# A nanobody against ribosome-binding factor A

A phenylalanine on a loop of ribosome-binding factor A, here from Spirochaetota, meets a cluster of nanobody side chains. The site also takes in a helix bearing both greasy and polar groups, and a neighbouring patch of strands.

Target sequence: MNSSLRRQRLNRLICIEISKLLQKDLKDPRFDGEFITITRAEIKDDQKNADVFFTVLDHKKKKKIAEAFNSASAFIMRRLADVIKIRYIPVLHFFYDHDLKEADRIVDIINKEAKG

Starting nanobody: DVQLVESGGGLVQAGGSLRLSCAASGFTDDTYALYWGRQAPGKGREWVSGIQWIKGTTAYASSVKGRFTISRDNAKNTLYLQMNNLKPEDTALYYCVKPDPGNTPERAFTDDSTYWGQGTQVTVSS

A model of the two together, with the target as the first chain:
Amino acid sequence: MNSSLRRQRLNRLICIEISKLLQKDLKDPRFDGEFITITRAEIKDDQKNADVFFTVLDHKKKKKIAEAFNSASAFIMRRLADVIKIRYIPVLHFFYDHDLKEADRIVDIINKEAKG
Amino acid sequence: DVQLVESGGGLVQAGGSLRLSCAASGFTDDTYALYWGRQAPGKGREWVSGIQWIKGTTAYASSVKGRFTISRDNAKNTLYLQMNNLKPEDTALYYCVKPDPGNTPERAFTDDSTYWGQGTQVTVSS
């Protein structure tokens, strides 16, 4: 398997499985009532670390949600090991997805110019 | 295979109410959300509301908050949109969507790969 394609597939699987855990298994009350999306995952070149990115609809909650994810990272890694058949599950680090927020700002600019 | 079939649209006077339904089938016991979207004539697609299927968390676009209510019936595998105090600007083709897990509300309605139902027409007259 091409290493680039394998990494892309693993990034996708990590994203999907964390999304499932968020709906069913992550019990931290900081997640309750929040509309959260896992937008992407990026396994690092060393294949021992991965960055996982999320958004939350209520932007004021981004720090609280990041803290909840990072406090759950060991649990999440154990659950990923049950479903992703690889030798080593990377250590997960969770971040708010600022790139999506920048995309929203660009859309607002385009819409304003179209109306103007 | 995911299948989404919308119904319940029609013609209604301003201030009136309609309840839309989306019969959903083919998705697994998963953590995905379902959304309502709409497209007015000559306009782009717009996210209206979303619900996380398992947790039941709801969210609304600012233009409909307080007037529309999203809900689900797990026994019937059906998504609903109760629309109250309808306005002429609510006139649109309404459709339900199962987004890919990585797609936010905004991106789910601009991504050509997103699955869309056929939609149900809502027309609000003055």

The structures and binding effects described here are plausible, but all are computed rather than measured. Numbering runs sequentially along each chain, following no antibody scheme, and residues belong to the nanobody unless marked as the target's. Each mutant is built from the running best and compared with it.

## Around the helix and loops

T31 in CDR1 only grazes target Q23. What does T31Q do?

Result: Predicted binding is essentially unchanged, so the starting design stays. The longer glutamine reaches target K20 and K24, but I54 loses its packing against target Q23, which may cancel the gain.

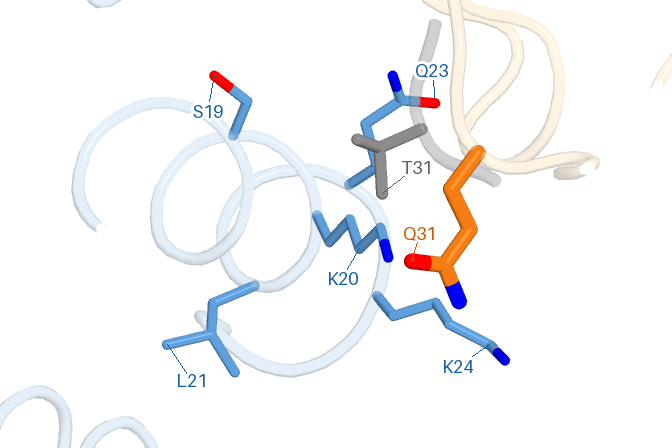
T31Q beside target K20, Q23 and K24, with the old side chain gray, the new one orange and target residues blue. Only one of the repeated predictions is pictured each time, with dashes for its possible hydrogen bonds; only those that persist from model to model count as bonds in the text.

D30 has no steady partner, while E106 in CDR3 lies near the like-charged target D104. How does D30S/E106F fare?

Result: The pair is expected to make little difference and is left behind. Neither new residue holds a contact, and removing the possible repulsion brings no evident benefit.

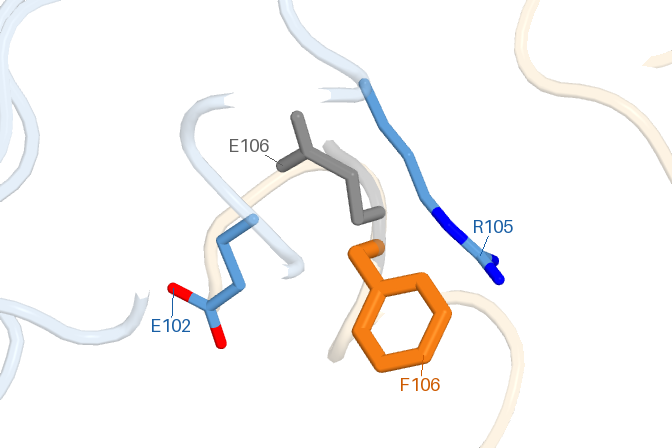
E106F near target E102 and R105, with the old binder laid onto the new pose.

T57 in CDR2 rests on target G33 and F35, and P101 in CDR3 on target I16. What follows from T57R/P101F?

Result: This mutant is predicted to impair binding and is dropped. It has no reliable modelled pose, so its contacts are unknown. Either larger side chain might crowd the interface.

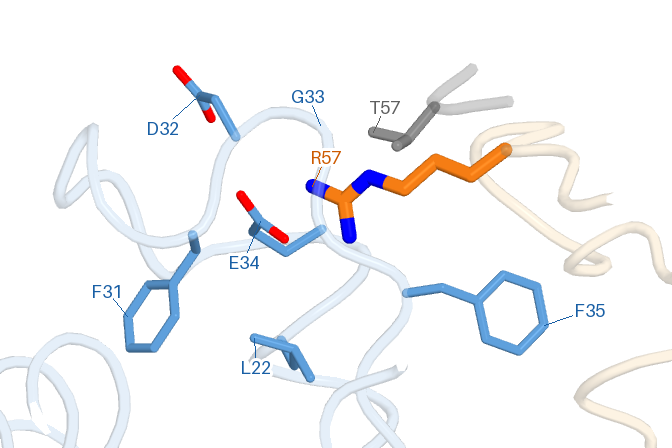
T57R with the target loop from F31 to F35.

P105 in CDR3 brushes target F35. Does P105L matter?

Result: No real shift in binding is expected, and proline stays. Leucine settles against target F35, but that ring already has several partners and may gain little from another.

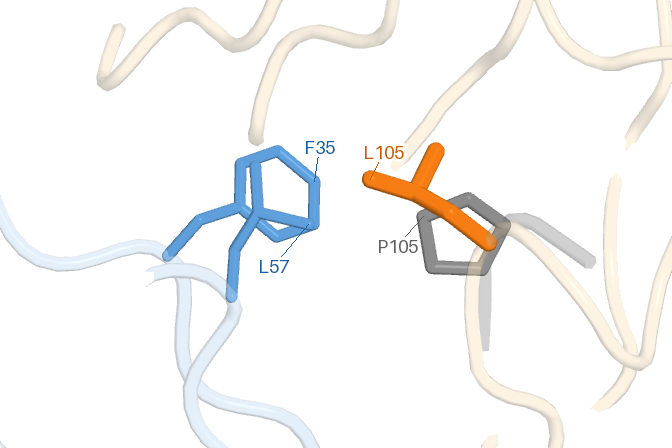
P105L beside target F35 and L57.

R107 in CDR3 lies against target L100. What happens with R107A?

Result: The prediction hardly moves, and arginine is retained. Alanine loses the contact, suggesting that it contributes little in this design.

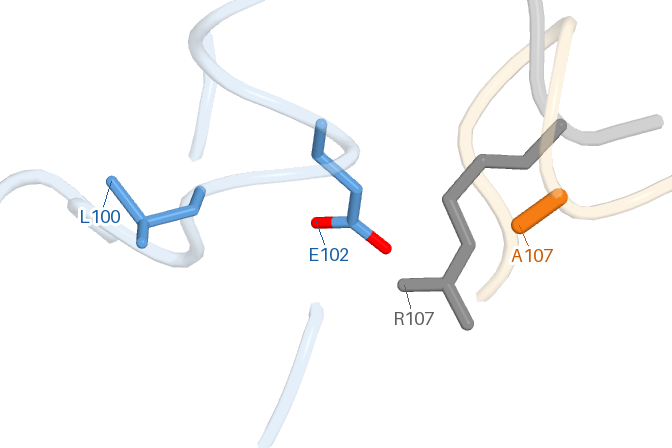
R107A near target L100 and E102.

Y32 in CDR1 makes no lasting contact. What about Y32R?

Result: The change is expected neither to help nor to hurt, and is not kept. Arginine only skims target Q23, apparently without finding a useful partner.

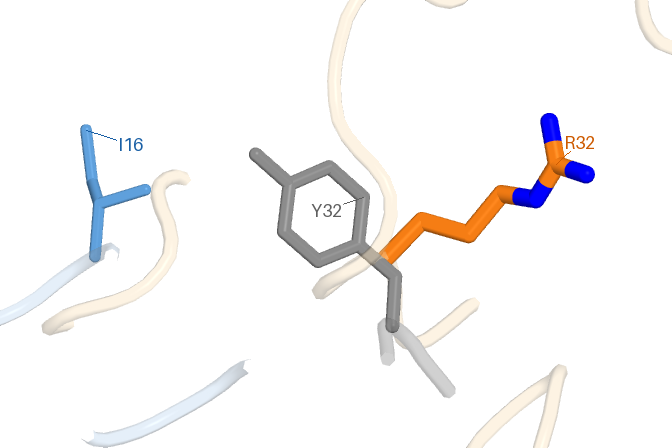
Y32R shown with target I16.

## The CDR3 and CDR2 contacts

N103 lightly touches target T37, while T104 sits against target T37, T55 and L100. How does N103L/T104G compare?

Result: It is predicted to improve binding and becomes the running best. Both new residues merely graze target T37, but D100 gains a salt bridge to target R12. Glycine's flexibility may let CDR3 resettle, although the two changes cannot be separated. Q52 also gains a hydrogen bond to the backbone of target I36, an unlikely explanation on its own because several neutral mutants have it too.

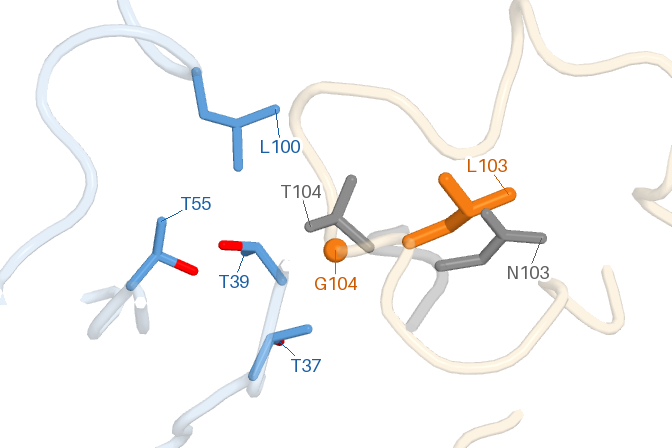
N103L/T104G with target T37, T39, T55 and L100.

W53 in CDR2 just reaches target Q23, and A108 has no stable contact. What does W53Y/A108V do?

Result: The pair is expected to help, and both changes carry forward. Y53 still only brushes target Q23, and V108 finds no partner. P105 gains packing on target F35 as T57 loses it, and other contacts lapse, so the contacts do not explain the outcome.

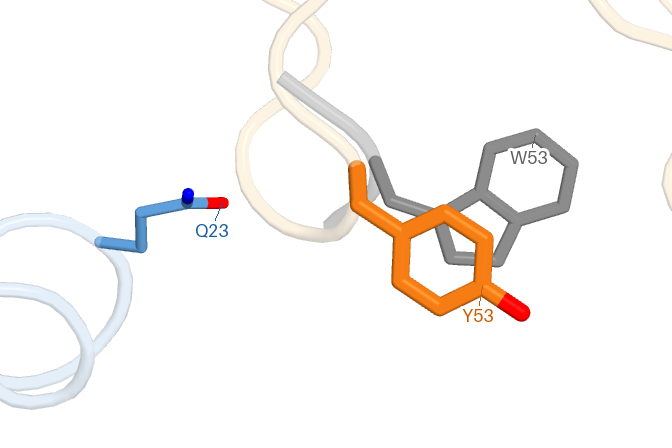
W53Y beside target Q23.

R107 still leans on target L100. What is the effect of R107Y?

Result: Tyrosine is predicted to impair binding, so arginine stays. The ring also rests on target L100. Since alanine is tolerated in the starting design, awkward bulk seems a likelier cause than lost charge alone, though the surrounding loop now differs.

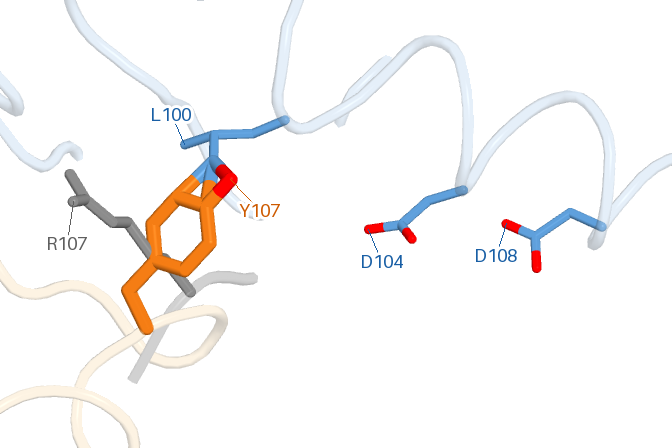
R107Y with target L100, D104 and D108.

T57 now rests on target G33, while D111 in CDR3 has no steady target partner. Where does T57H/D111P lead?

Result: This mutant is expected to hurt badly and is discarded. H57 keeps the contact and P111 makes none. New polar contacts appear elsewhere, but Y32 and K55 lose their backbone hydrogen bonds to target Q23. A bulkier residue at 57 or a proline-constrained CDR3 could shift the pose.

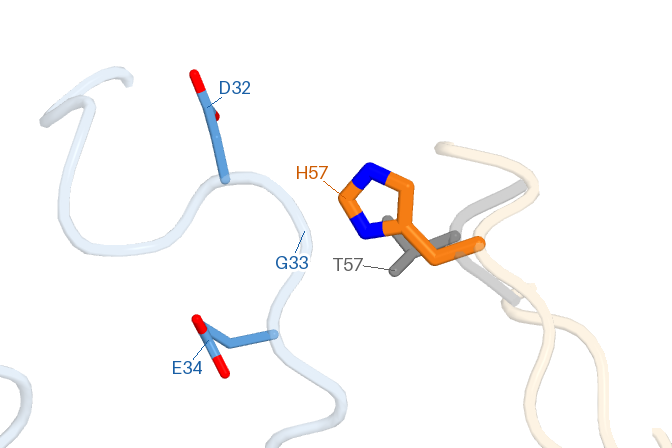
T57H beside target D32, G33 and E34.

## The helix face and its neighbours

Y32 in the running best hydrogen-bonds to target Q23 through its backbone. What comes of Y32F?

Result: Removing the hydroxyl is predicted to improve binding, making this the running best. F32 keeps the backbone bond and nestles against target I16, S19 and K20. A plain ring probably suits the isoleucine and the lysine's hydrocarbon stem better than tyrosine or arginine, whose polar ends are costly to bury.

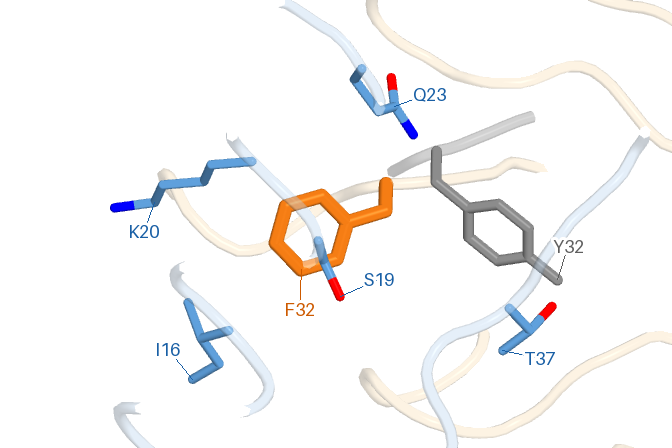
Y32F with target I16, S19, K20 and Q23.

F32 covers that helix patch, and R107 now adds a salt bridge with target D97 to its contact with target L100. How does F32D/R107Q fare?

Result: Together the changes are expected to hurt, and neither is kept. D32 retains the backbone bond and adds a hydrogen bond to target Q23, but loses the ring's packing. Q107 still touches target L100, without the salt bridge. Either loss could be responsible.

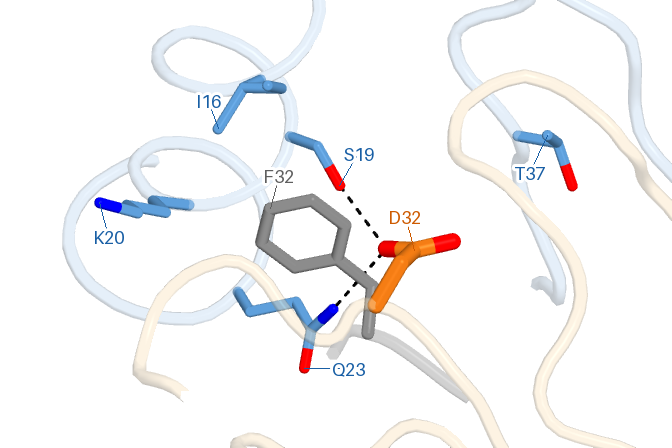
F32D with target I16, S19, K20 and Q23.

Y53 makes only glancing contact with target Q23. Does Y53H matter?

Result: Predicted binding stays level, and tyrosine remains. Histidine touches target Q23 just as lightly, consistent with a position at the rim.

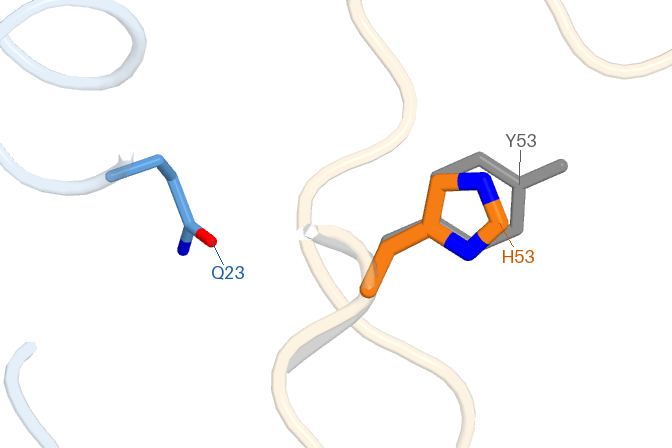
Y53H beside target Q23.

I54 lies against target Q23 and K24, with a backbone hydrogen bond to the former, while G102 skims target T37, I38 and T39. What does I54N/G102L bring?

Result: Binding is expected to be much the same, so the running best stands. N54 keeps only faint contacts, while L102 meets target C15 and T39 and D100 forms a salt bridge to target R12. The losses and gains may balance.

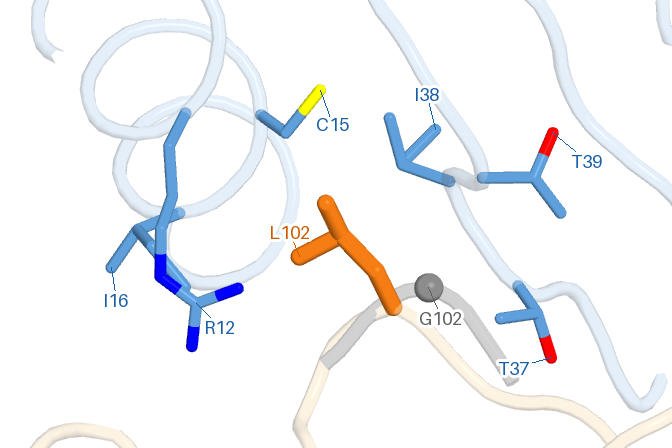
G102L with target R12, C15 and T39.

Y35 in CDR1 sits against target F35, and Y53 brushes target Q23. What happens with Y35Q/Y53Q?

Result: The pair is predicted to impair binding severely and is rejected. Q35 holds no contact, Q53 still grazes target Q23, and F32 loses its packing on the helix. New CDR2 contacts apparently cannot compensate. Losing the aromatic contact at 35 is the likelier cause, given that 53 tolerates histidine, but no mutant isolates it.

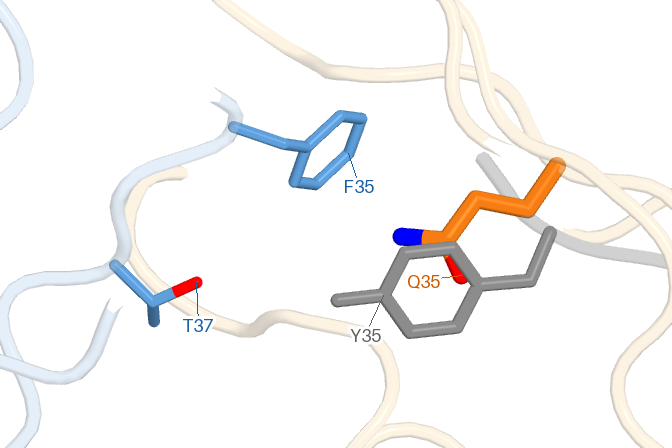
Y35Q beside target F35 and T37.

## The whole interface

The best design overall carries Y32F/W53Y/N103L/T104G/A108V and is predicted to bind far better than the start.

Final sequence: DVQLVESGGGLVQAGGSLRLSCAASGFTDDTFALYWGRQAPGKGREWVSGIQYIKGTTAYASSVKGRFTISRDNAKNTLYLQMNNLKPEDTALYYCVKPDPGLGPERVFTDDSTYWGQGTQVTVSS

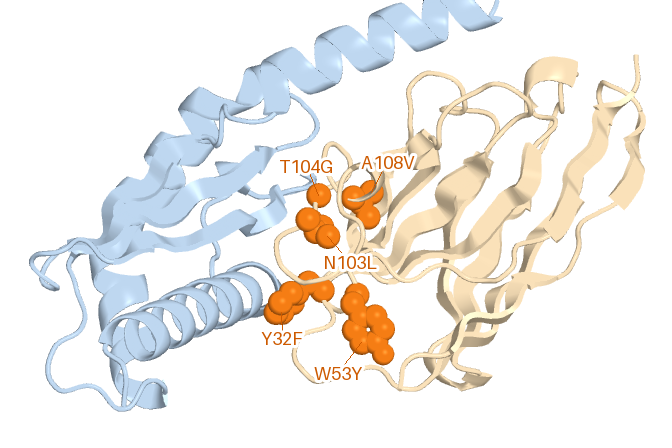
The final complex, with the target pale blue, the binder pale orange and the changed side chains as orange spheres.

The predictions favor a binder that covers two greasy patches. Target F35 is surrounded by Y35, Q52, A59 and P105, with an aromatic apparently preferred at binder position 35 and W47 resting on target L57. On the helix, a nonpolar ring at binder position 32 covers target I16, S19 and K20, the only gain traced to a single change.

Polar contacts complete the modelled site. The backbones of F32, I54 and K55 bond to target Q23, D29 pairs with target K20, and R107 pairs with target D97. The predictions also favor L103 with G104, and Y53 with V108, though only as pairs.

They disfavor tyrosine at 107, and mutants that swap the ring at 32 or 35 for a polar group. Enlarging T57 also calls for caution, although both such mutants carry a second change. Extra contacts alone often leave predicted binding where it is.